Side-chain replacements in a nanobody directed at BetI

A largely helical protein surface poses a mixed chemical problem: its hydrocarbon and aromatic groups invite burial, while the charged and amide groups among them need either partners or water. The target here was such a surface on BetI, an HTH-type transcriptional regulator from Pseudomonadota, and the binder was a nanobody of 124 residues. All structures and changes in binding described below were computed, and none was measured.

Target sequence: MTSEPPETETPKPEGLRARKRQETLQRIAETGLRLFGERGYEATTLDAIAEAAGISRRTFFSYFRSKEEILLEWQMRGFSAQLRRAVLAQPADRAPIAVVRDAMLQLAAGIRAQEFISIDRVMRASETLQARKQATYALQERALHEALVERWPDPARSQALRLVAMVSLGAMRLAIEAWIQAGGDRGAAPFLEDAFAQIAAEVCGVGGPSPAA

Starting nanobody: QVQLVESGGGLVQAGDSLRVSCAGSGFKFFLYTLGWFRQAPGKEREFVASINSLGFTNYADSVRGRFTISRDNAESMMYLQMNSLKPEDTAVYYCAAGDAGFFVPVEPLFYDYWGQGTQVTVSS

Backbone model:
Amino acid sequence: MTSEPPETETPKPEGLRARKRQETLQRIAETGLRLFGERGYEATTLDAIAEAAGISRRTFFSYFRSKEEILLEWQMRGFSAQLRRAVLAQPADRAPIAVVRDAMLQLAAGIRAQEFISIDRVMRASETLQARKQATYALQERALHEALVERWPDPARSQALRLVAMVSLGAMRLAIEAWIQAGGDRGAAPFLEDAFAQIAAEVCGVGGPSPAA
Amino acid sequence: QVQLVESGGGLVQAGDSLRVSCAGSGFKFFLYTLGWFRQAPGKEREFVASINSLGFTNYADSVRGRFTISRDNAESMMYLQMNSLKPEDTAVYYCAAGDAGFFVPVEPLFYDYWGQGTQVTVSS
């Protein structure tokens, strides 16, 4: 779903290349996901994906350096879409950070711990995957900020809403990390609740521990 | 046009098994997380099971161990095998599809497309 510019003249050769590259990237990712579902993730080879997508192995590597990158691409798209839906569905009279917290708690019920932990281990073993994961965080922040602005369209609040998006995603990343380190038991929700409680205590000064008495 | 069509509902006795099916058309079935929900008279629609494009599943506690969700992407079909049925499983069963990545959501909010439902009645 790329809104290419209809008000501009026929795309330049560079624009045509970018569109064709995006189309090929999408086709490879979809092909990979289809085979993962049909044959199992571990049993699906890069050669099988390339063959099914109608490309060479060399061409595959110009788009993805591993089948794990296909999974990351798919997860980031699904996460952003689901978080937006949950944010837009929250009660209107709540503060923005409470809206994001509750939206993230709703998503947490849809996470399978053992599969998530297995994928996370593989990703932590690769510096390349970690770098690509870091690049997607900026995209997640922009997507969440846009959802918040959609709910609260007053331009004067836009930068505060961006701060909410940044802080909330940071809290989520730390909560998920702690959850995985604890072995994935009891779901991610208690870890998310704790992370947002830490924001209240350490950033806003609400509900913090009493000074040493 | 996107369509999800359930089939296989019916009347069975407590303890019996039944398999309901959902046929999808008009969308890239294999990319979507699929789900089963149910609604008994006078109650809200509740989650039963979901399965993503990689085969990761989620189940409501009330059906875990008795129900098995599965999918056949080549035939654009989803199934729910329901074993050891109880009278409280009586409901209209709905299939649903949502663009959810790895997520296997438990709330209707996260599903874009819905079927018309199939009645399952479990007599004592």

Residues are numbered sequentially along each chain, without an antibody numbering scheme. Each step applied several replacements to the best design so far. Replacements are always in the nanobody, and the partners they contact belong to the target.

In step 1, grafting Leu54 to Ile and Thr57 to Ser in CDR2, with Leu109 to Ser in CDR3, onto the starting design was predicted to loosen its grip greatly. Leu54 had rested against target Phe36 and Leu109 against Ala89, while the backbone of Thr57 hydrogen-bonded to Arg112. Altered branching and lost hydrocarbon surface may have hurt, but no reliable complex emerged to show how.

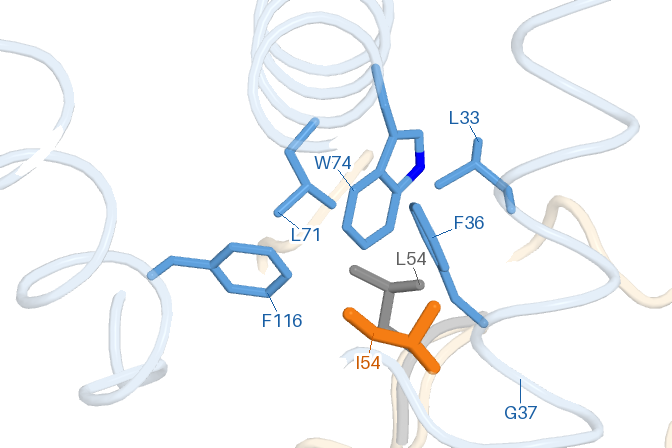
Leu54 to Ile near target Phe36 and Trp74, with the old side chain gray, the new one orange and target residues blue. Here and below, any dashes link polar atoms that lie close in one sampled model; the text counts only contacts that most of the models share.

For the step 2 variant, with Leu31 to Ile in CDR1 and Glu107 to Asp and Leu109 to Lys in CDR3, predicted binding deteriorated sharply. Leu31 had lain against target Glu30 and Leu33, and Glu107 had hydrogen-bonded to Gln106. Lysine might have been repelled by nearby target Arg85, although the binding geometry was too uncertain to tell.

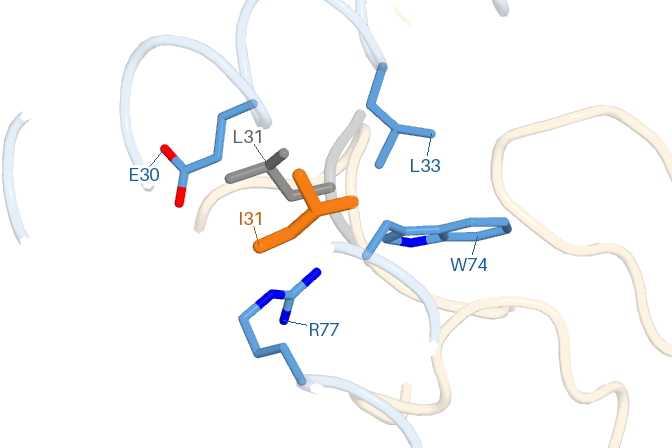
Leu31 to Ile near target Glu30, Leu33 and Trp74.

In step 3, Phe102 to Gly and Phe103 to Leu in CDR3 rendered the binder stickier in the model. Phe102 had touched target Leu71, Gln75 and Ile119, whereas glycine only grazed Trp74 and Glu115. Leu103 kept the contact with Ile111 and exchanged Phe79 and Leu107 for Gln82. The reduced contact does not explain the gain, though adjacent rings may have crowded the loop. Both replacements were carried forward.

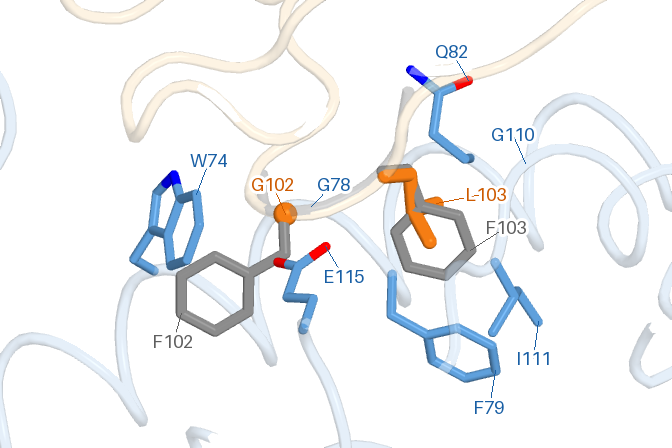
Phe102 to Gly and Phe103 to Leu among target Trp74, Phe79, Gln82 and Ile111.

In step 4, with that design as the baseline, Phe30 to Tyr in CDR1 and Ala100 to Ser in CDR3 kept predicted affinity about level. Tyrosine stayed against target Arg34 but left Glu30, while serine added a hydrogen bond to Gln82, which alanine had simply touched. The added hydroxyls apparently offered no net benefit, and neither was kept.

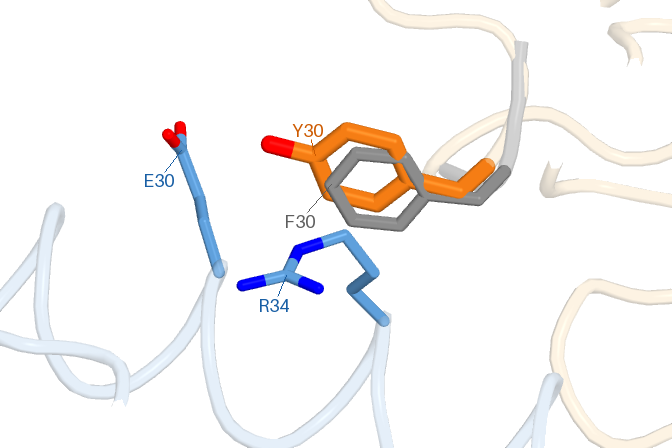
Phe30 to Tyr beside target Glu30 and Arg34.

The step 5 binder, bearing Ser53 to Gly in CDR2 and Gly102 to Leu and Phe110 to Leu in CDR3, was predicted to engage the target more tightly than the best design so far. Leu102 nestled against target Trp74, Gln75 and Ile119 and restored a backbone hydrogen bond to Gln75. Leu110 held Gln82, Ala86 and Leu107 but released Gln106, and its backbone bond to Arg85 gave way to one from binder Tyr111. Position 53 remained peripheral. Leucine plausibly filled these nonpolar spaces without a ring's rigid bulk, and all three replacements were retained.

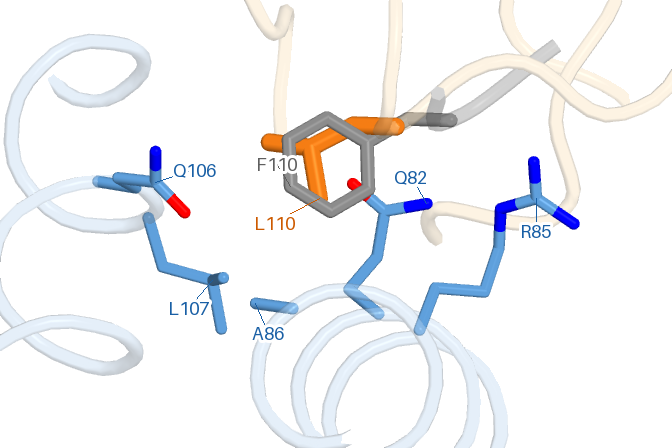
Phe110 to Leu among target Gln82, Ala86, Gln106 and Leu107.

Against this new best design, Leu54 to Asn with Leu110 to Phe, in step 6, likely lost on computed binding. The polar asparagine stayed beside target Trp74 but gave up Phe36. Phenylalanine regained Gln106, while binder Leu103 lost target Leu107. Poorer cover of Phe36 or crowding in CDR3 could each have been responsible.

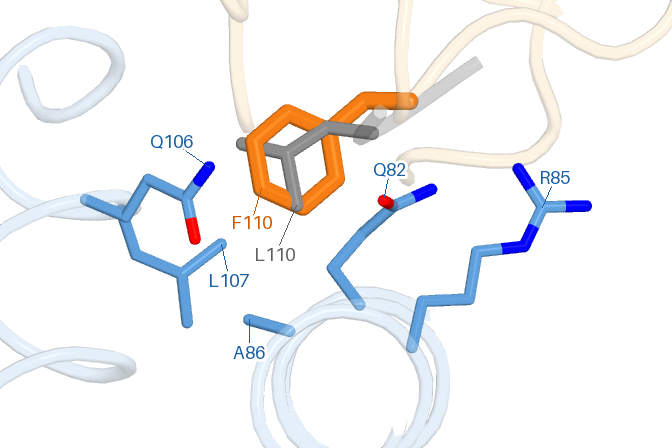
Leu110 to Phe among target Gln82, Ala86, Gln106 and Leu107.

Step 7 grafted on Phe30 to Tyr, Asp99 to Asn and Ala100 to Ser, which loosened the modelled grip. Tyr30 again left target Glu30, Asn99 in CDR3 lacked the aspartate's backbone hydrogen bond to Gln82, and Ser100 touched Gln82 without bonding to it. The tyrosine and serine had been tolerated in step 4, but in a different background, so the asparagine could not be singled out.

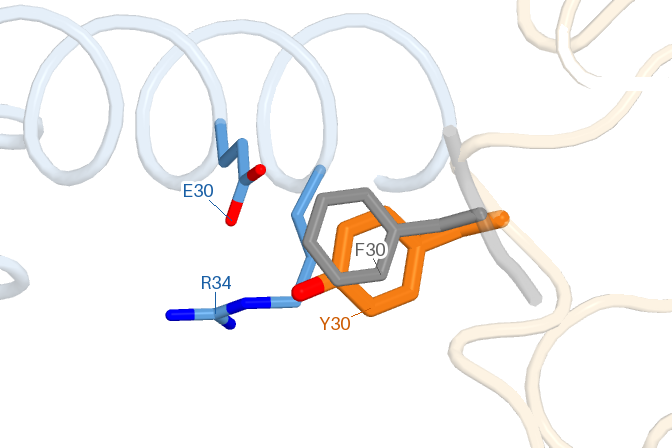
Phe30 to Tyr near target Glu30 and Arg34.

For the step 8 variant, with Lys28 to Leu in CDR1 and Gly53 to Tyr and Asn58 to Asp in CDR2, predicted binding deteriorated severely. The model could not place this binder with confidence. Leucine could not form the salt bridge that Lys28 had made with target Glu30, and tyrosine may not have fitted where glycine skirted Gly37 and Trp74.

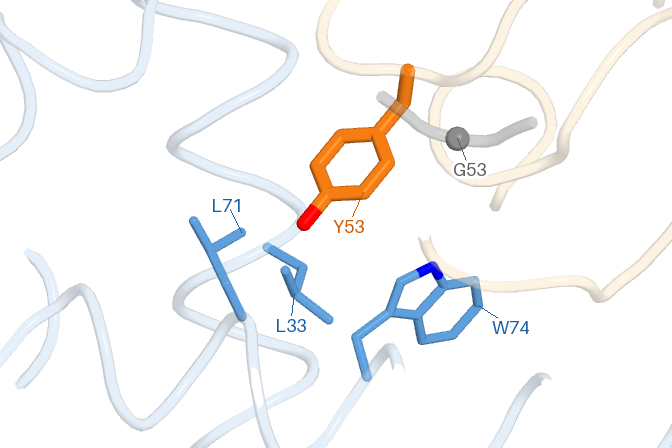
Gly53 to Tyr near target Leu33, Leu71 and Trp74.

In step 9, Asn58 to Tyr and Asp112 to Arg rendered the binder far less sticky in the model. Tyr58 leaned on target Arg112, which asparagine had only brushed. At the end of CDR3, however, the salt bridge from binder Asp112 to target Arg85 became a close approach of positive charges. That repulsion was a plausible cause, and binder Leu31 and Leu54 also changed partners.

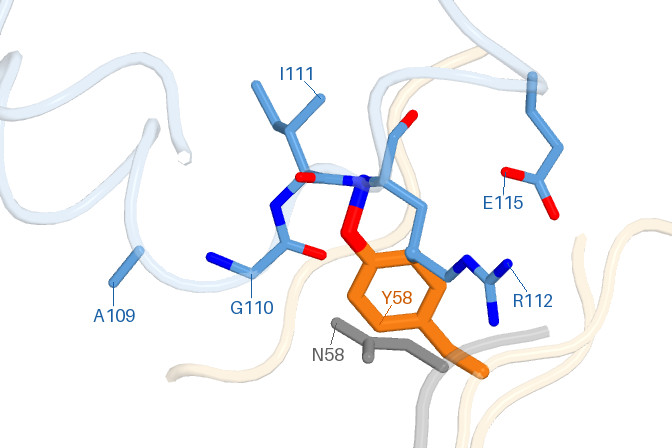
Asn58 to Tyr near target Ala109, Gly110 and Arg112.

With the best design so far as the baseline, Gly101 to Val and Glu107 to Thr in CDR3, in step 10, lowered predicted affinity substantially. Valine pressed against target Leu33 and Trp74, while binder Leu31 lost the former and Leu54 the latter. Thr107 lacked even the glutamate's slight contact with Gln106. The valine may have displaced its neighbours instead of filling an empty space.

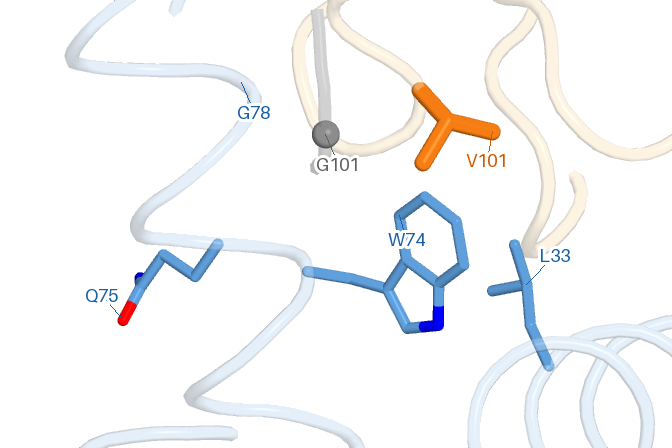
Gly101 to Val near target Leu33, Trp74 and Gly78.

The step 11 binder, bearing Lys28 to Tyr, Gly101 to Met and Asp112 to Trp, was expected to engage the target much less tightly. No dependable binding geometry was found. The replacements removed the charges that had paired with target Glu30 and Arg85 and put a long side chain where glycine had approached Trp74 and Gly78, any of which could have mattered.

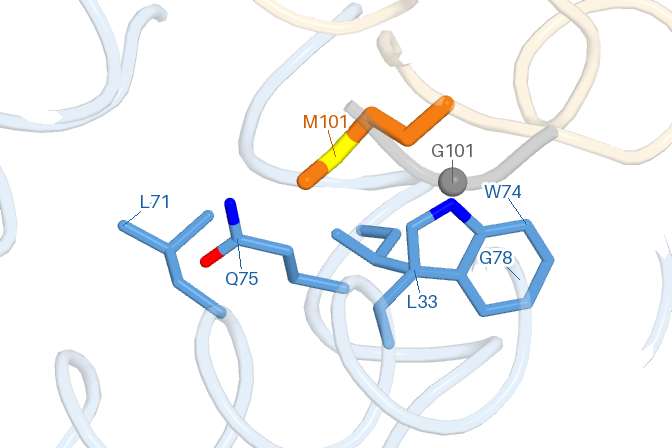
Gly101 to Met near target Trp74, Gln75 and Gly78.

Against the best design so far, Gly53 to Trp, Asp99 to His and Ala100 to Asn, in step 12, likely lost heavily on computed binding. The complex was too uncertain for new contacts to be assigned. Asp99 and Ala100 had both adjoined target Gln82, and Gly53 had lain near Trp74, so crowding by the larger side chains was a reasonable guess.

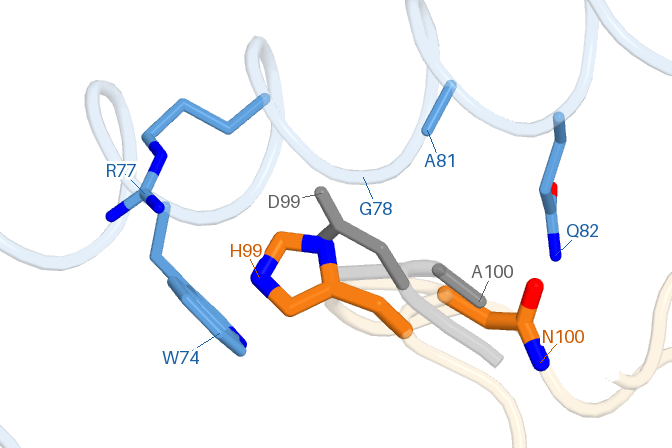
Asp99 to His and Ala100 to Asn near target Arg77, Ala81 and Gln82.

Grafting on Asn58 to Asp, Leu103 to Tyr and Asp112 to Lys in step 13 greatly loosened the predicted grip. Asp58 formed a salt bridge with target Arg112, but Lys112 forfeited the one with Arg85. Tyr103 kept Ile111 and reached Phe116 at the expense of Gln82 and Leu107. The new ion pair apparently could not offset the charge reversal, the bulkier ring, or both.

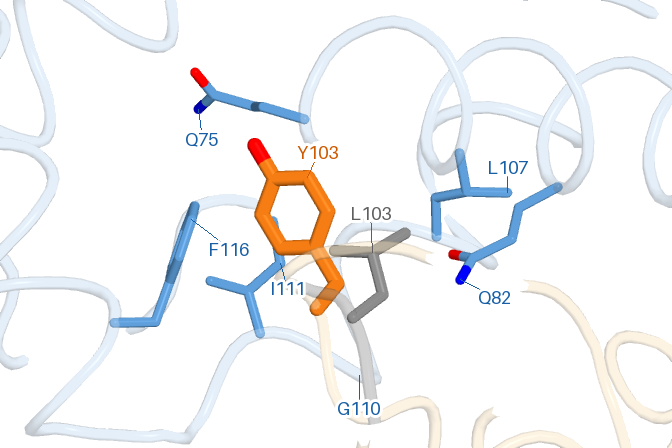
Leu103 to Tyr among target Gln82, Leu107, Ile111 and Phe116.

For the step 14 variant, with Thr57 to Leu, Val104 to Ile and Leu109 to Gln, predicted binding persisted essentially unchanged. Leu57 made a backbone hydrogen bond to target Arg112, and Ile104 in CDR3 touched that arginine while preserving the backbone pairing with Gly110. Gln109 lost Ala86 but kept Ala89 and the backbone bond to Arg85. Reliance on main-chain bonds may explain this tolerance. The replacements were not kept.

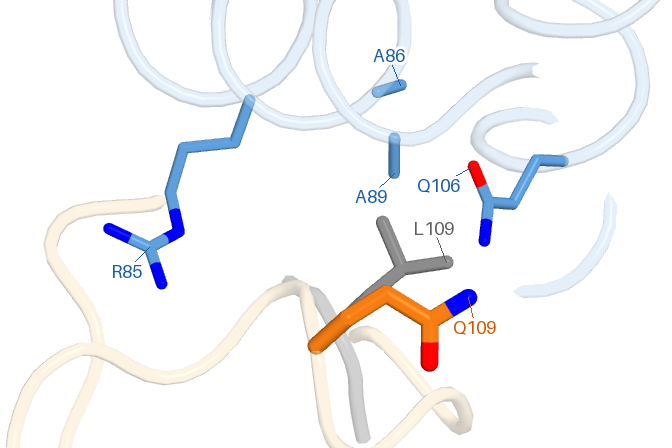
Leu109 to Gln near target Arg85, Ala86 and Ala89.

In step 15, Ala100 to Leu and Val104 to Leu rendered the binder much less sticky in the model. Leu100 still touched target Gln82, and Leu104 kept the backbone pairing with Gly110 while reaching Arg112. Between them, binder Leu102 lost its packing against Gln75 and Leu103 against Gln82, suggesting that the added bulk unseated the middle of the loop.

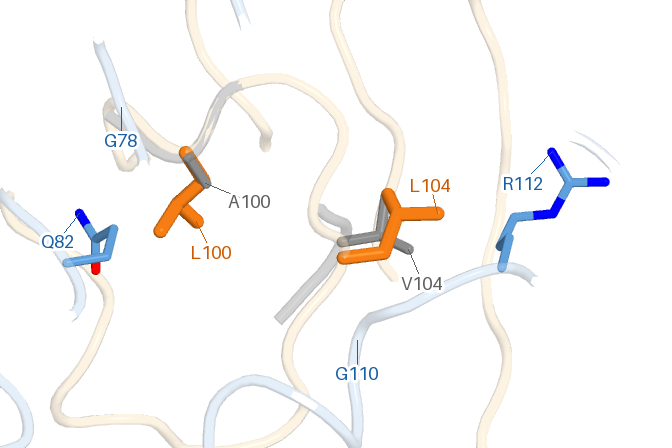
Ala100 to Leu and Val104 to Leu near target Gln82, Gly110 and Arg112.

Relative to the best design so far, Asp99 to Thr, Leu109 to Ser and Tyr111 to Asp, in step 16, lowered predicted affinity steeply. The original CDR3 residues had made backbone hydrogen bonds to target Gln82 or Arg85, and Leu109 had covered Ala86 and Ala89. Short polar side chains may have supported the loop poorly, but without a credible complex the cause stayed unresolved.

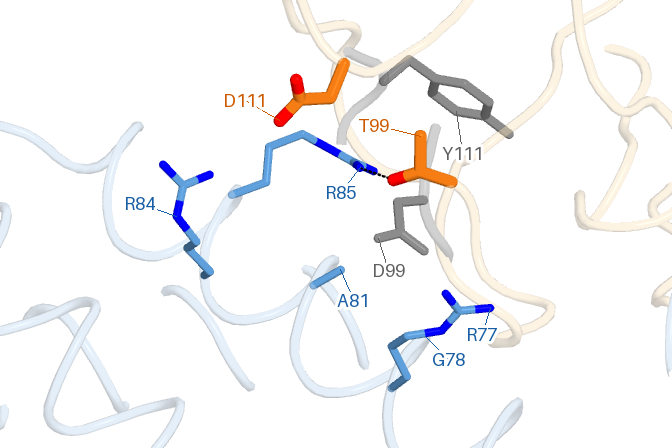
Asp99 to Thr and Tyr111 to Asp near target Arg77, Ala81 and Arg85.

The step 17 binder, bearing Leu54 to Pro, Pro105 to Gly and Glu107 to Asp, was predicted to engage the target far less tightly. Pro54 added target Leu33 and Leu71 to the leucine's contacts, Asp107 hydrogen-bonded to Gln106, and Gly105 remained marginal. These contacts do not explain the decline. Stiffening CDR2 while freeing CDR3 may have altered the loops, since binder Leu31 lost Leu33 and Leu109 lost Ala86.

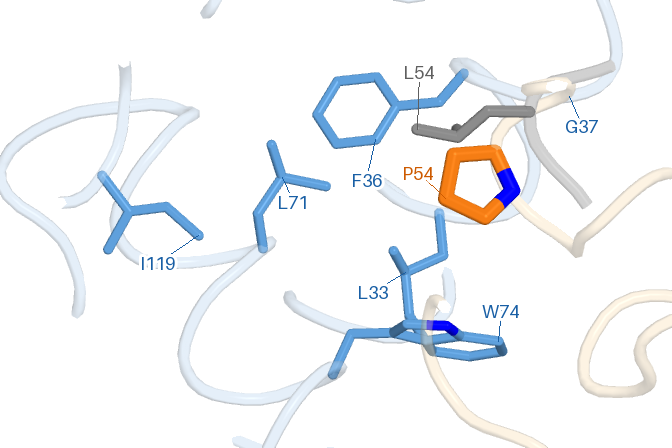
Leu54 to Pro among target Leu33, Phe36, Leu71 and Trp74.

Against the best design so far, Leu34 to Met in CDR1 with Gly98 to Ala and Asp99 to Asn in CDR3, in step 18, likely won on computed binding. Position 34 had no lasting target contact either way, Ala98 only grazed target Gln82, and Asn99 lost the backbone bond to it. The contacts leave the gain unexplained, although better internal support for the loops is possible. All three replacements were retained.

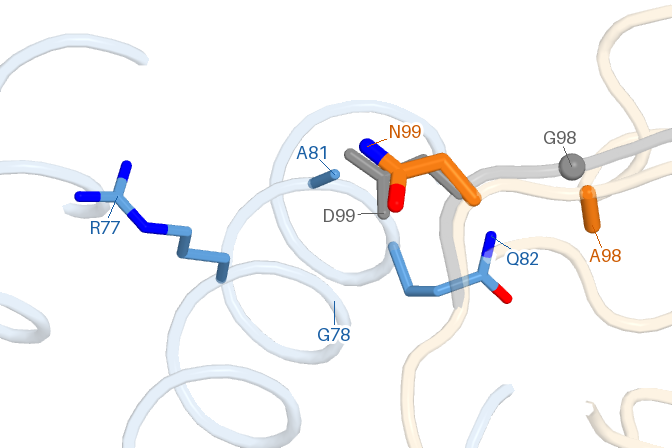
Gly98 to Ala and Asp99 to Asn near target Gly78, Ala81 and Gln82.

This was the best design overall, combining steps 3, 5 and 18. It had a confidently modelled interface and was predicted to bind far better than the starting nanobody.

Final nanobody: QVQLVESGGGLVQAGDSLRVSCAGSGFKFFLYTMGWFRQAPGKEREFVASINGLGFTNYADSVRGRFTISRDNAESMMYLQMNSLKPEDTAVYYCAAANAGLLVPVEPLLYDYWGQGTQVTVSS

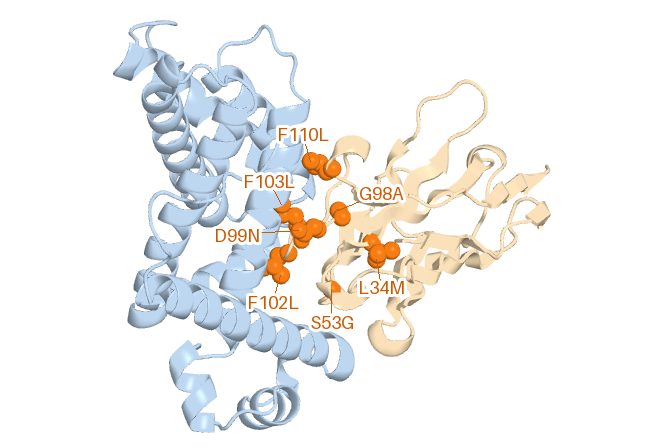
The final complex, with BetI pale blue, the nanobody pale orange and side chains that differ from the start as orange spheres.

The predictions favor a CDR3 of medium-sized aliphatic side chains for this target, with the caveat that no replacement was tested alone. Binder Leu102 lay against target Trp74, Gln75 and Ile119, Leu103 against Phe79, Gln82, Leu107 and Phe116, and Leu110 against Gln82, Ala86 and Leu107, each in place of a phenylalanine. Backbone hydrogen bonds from binder positions 102, 104 and 109 to 111 secured the loop. Outside CDR3, the favored design kept Phe30 and Leu31 over target Leu33 and Leu54 against Phe36 and Trp74.

The predictions also favor complementary charges flanking this core, with binder Lys28 facing target Glu30 and binder Asp112 facing target Arg85. Small residues were preferred at binder positions 53, 100 and 101. The changes to avoid, judging by the variants that contained them, were added bulk at those positions, removal of either charge, replacement of Leu54 or Glu107, and serine or lysine at position 109.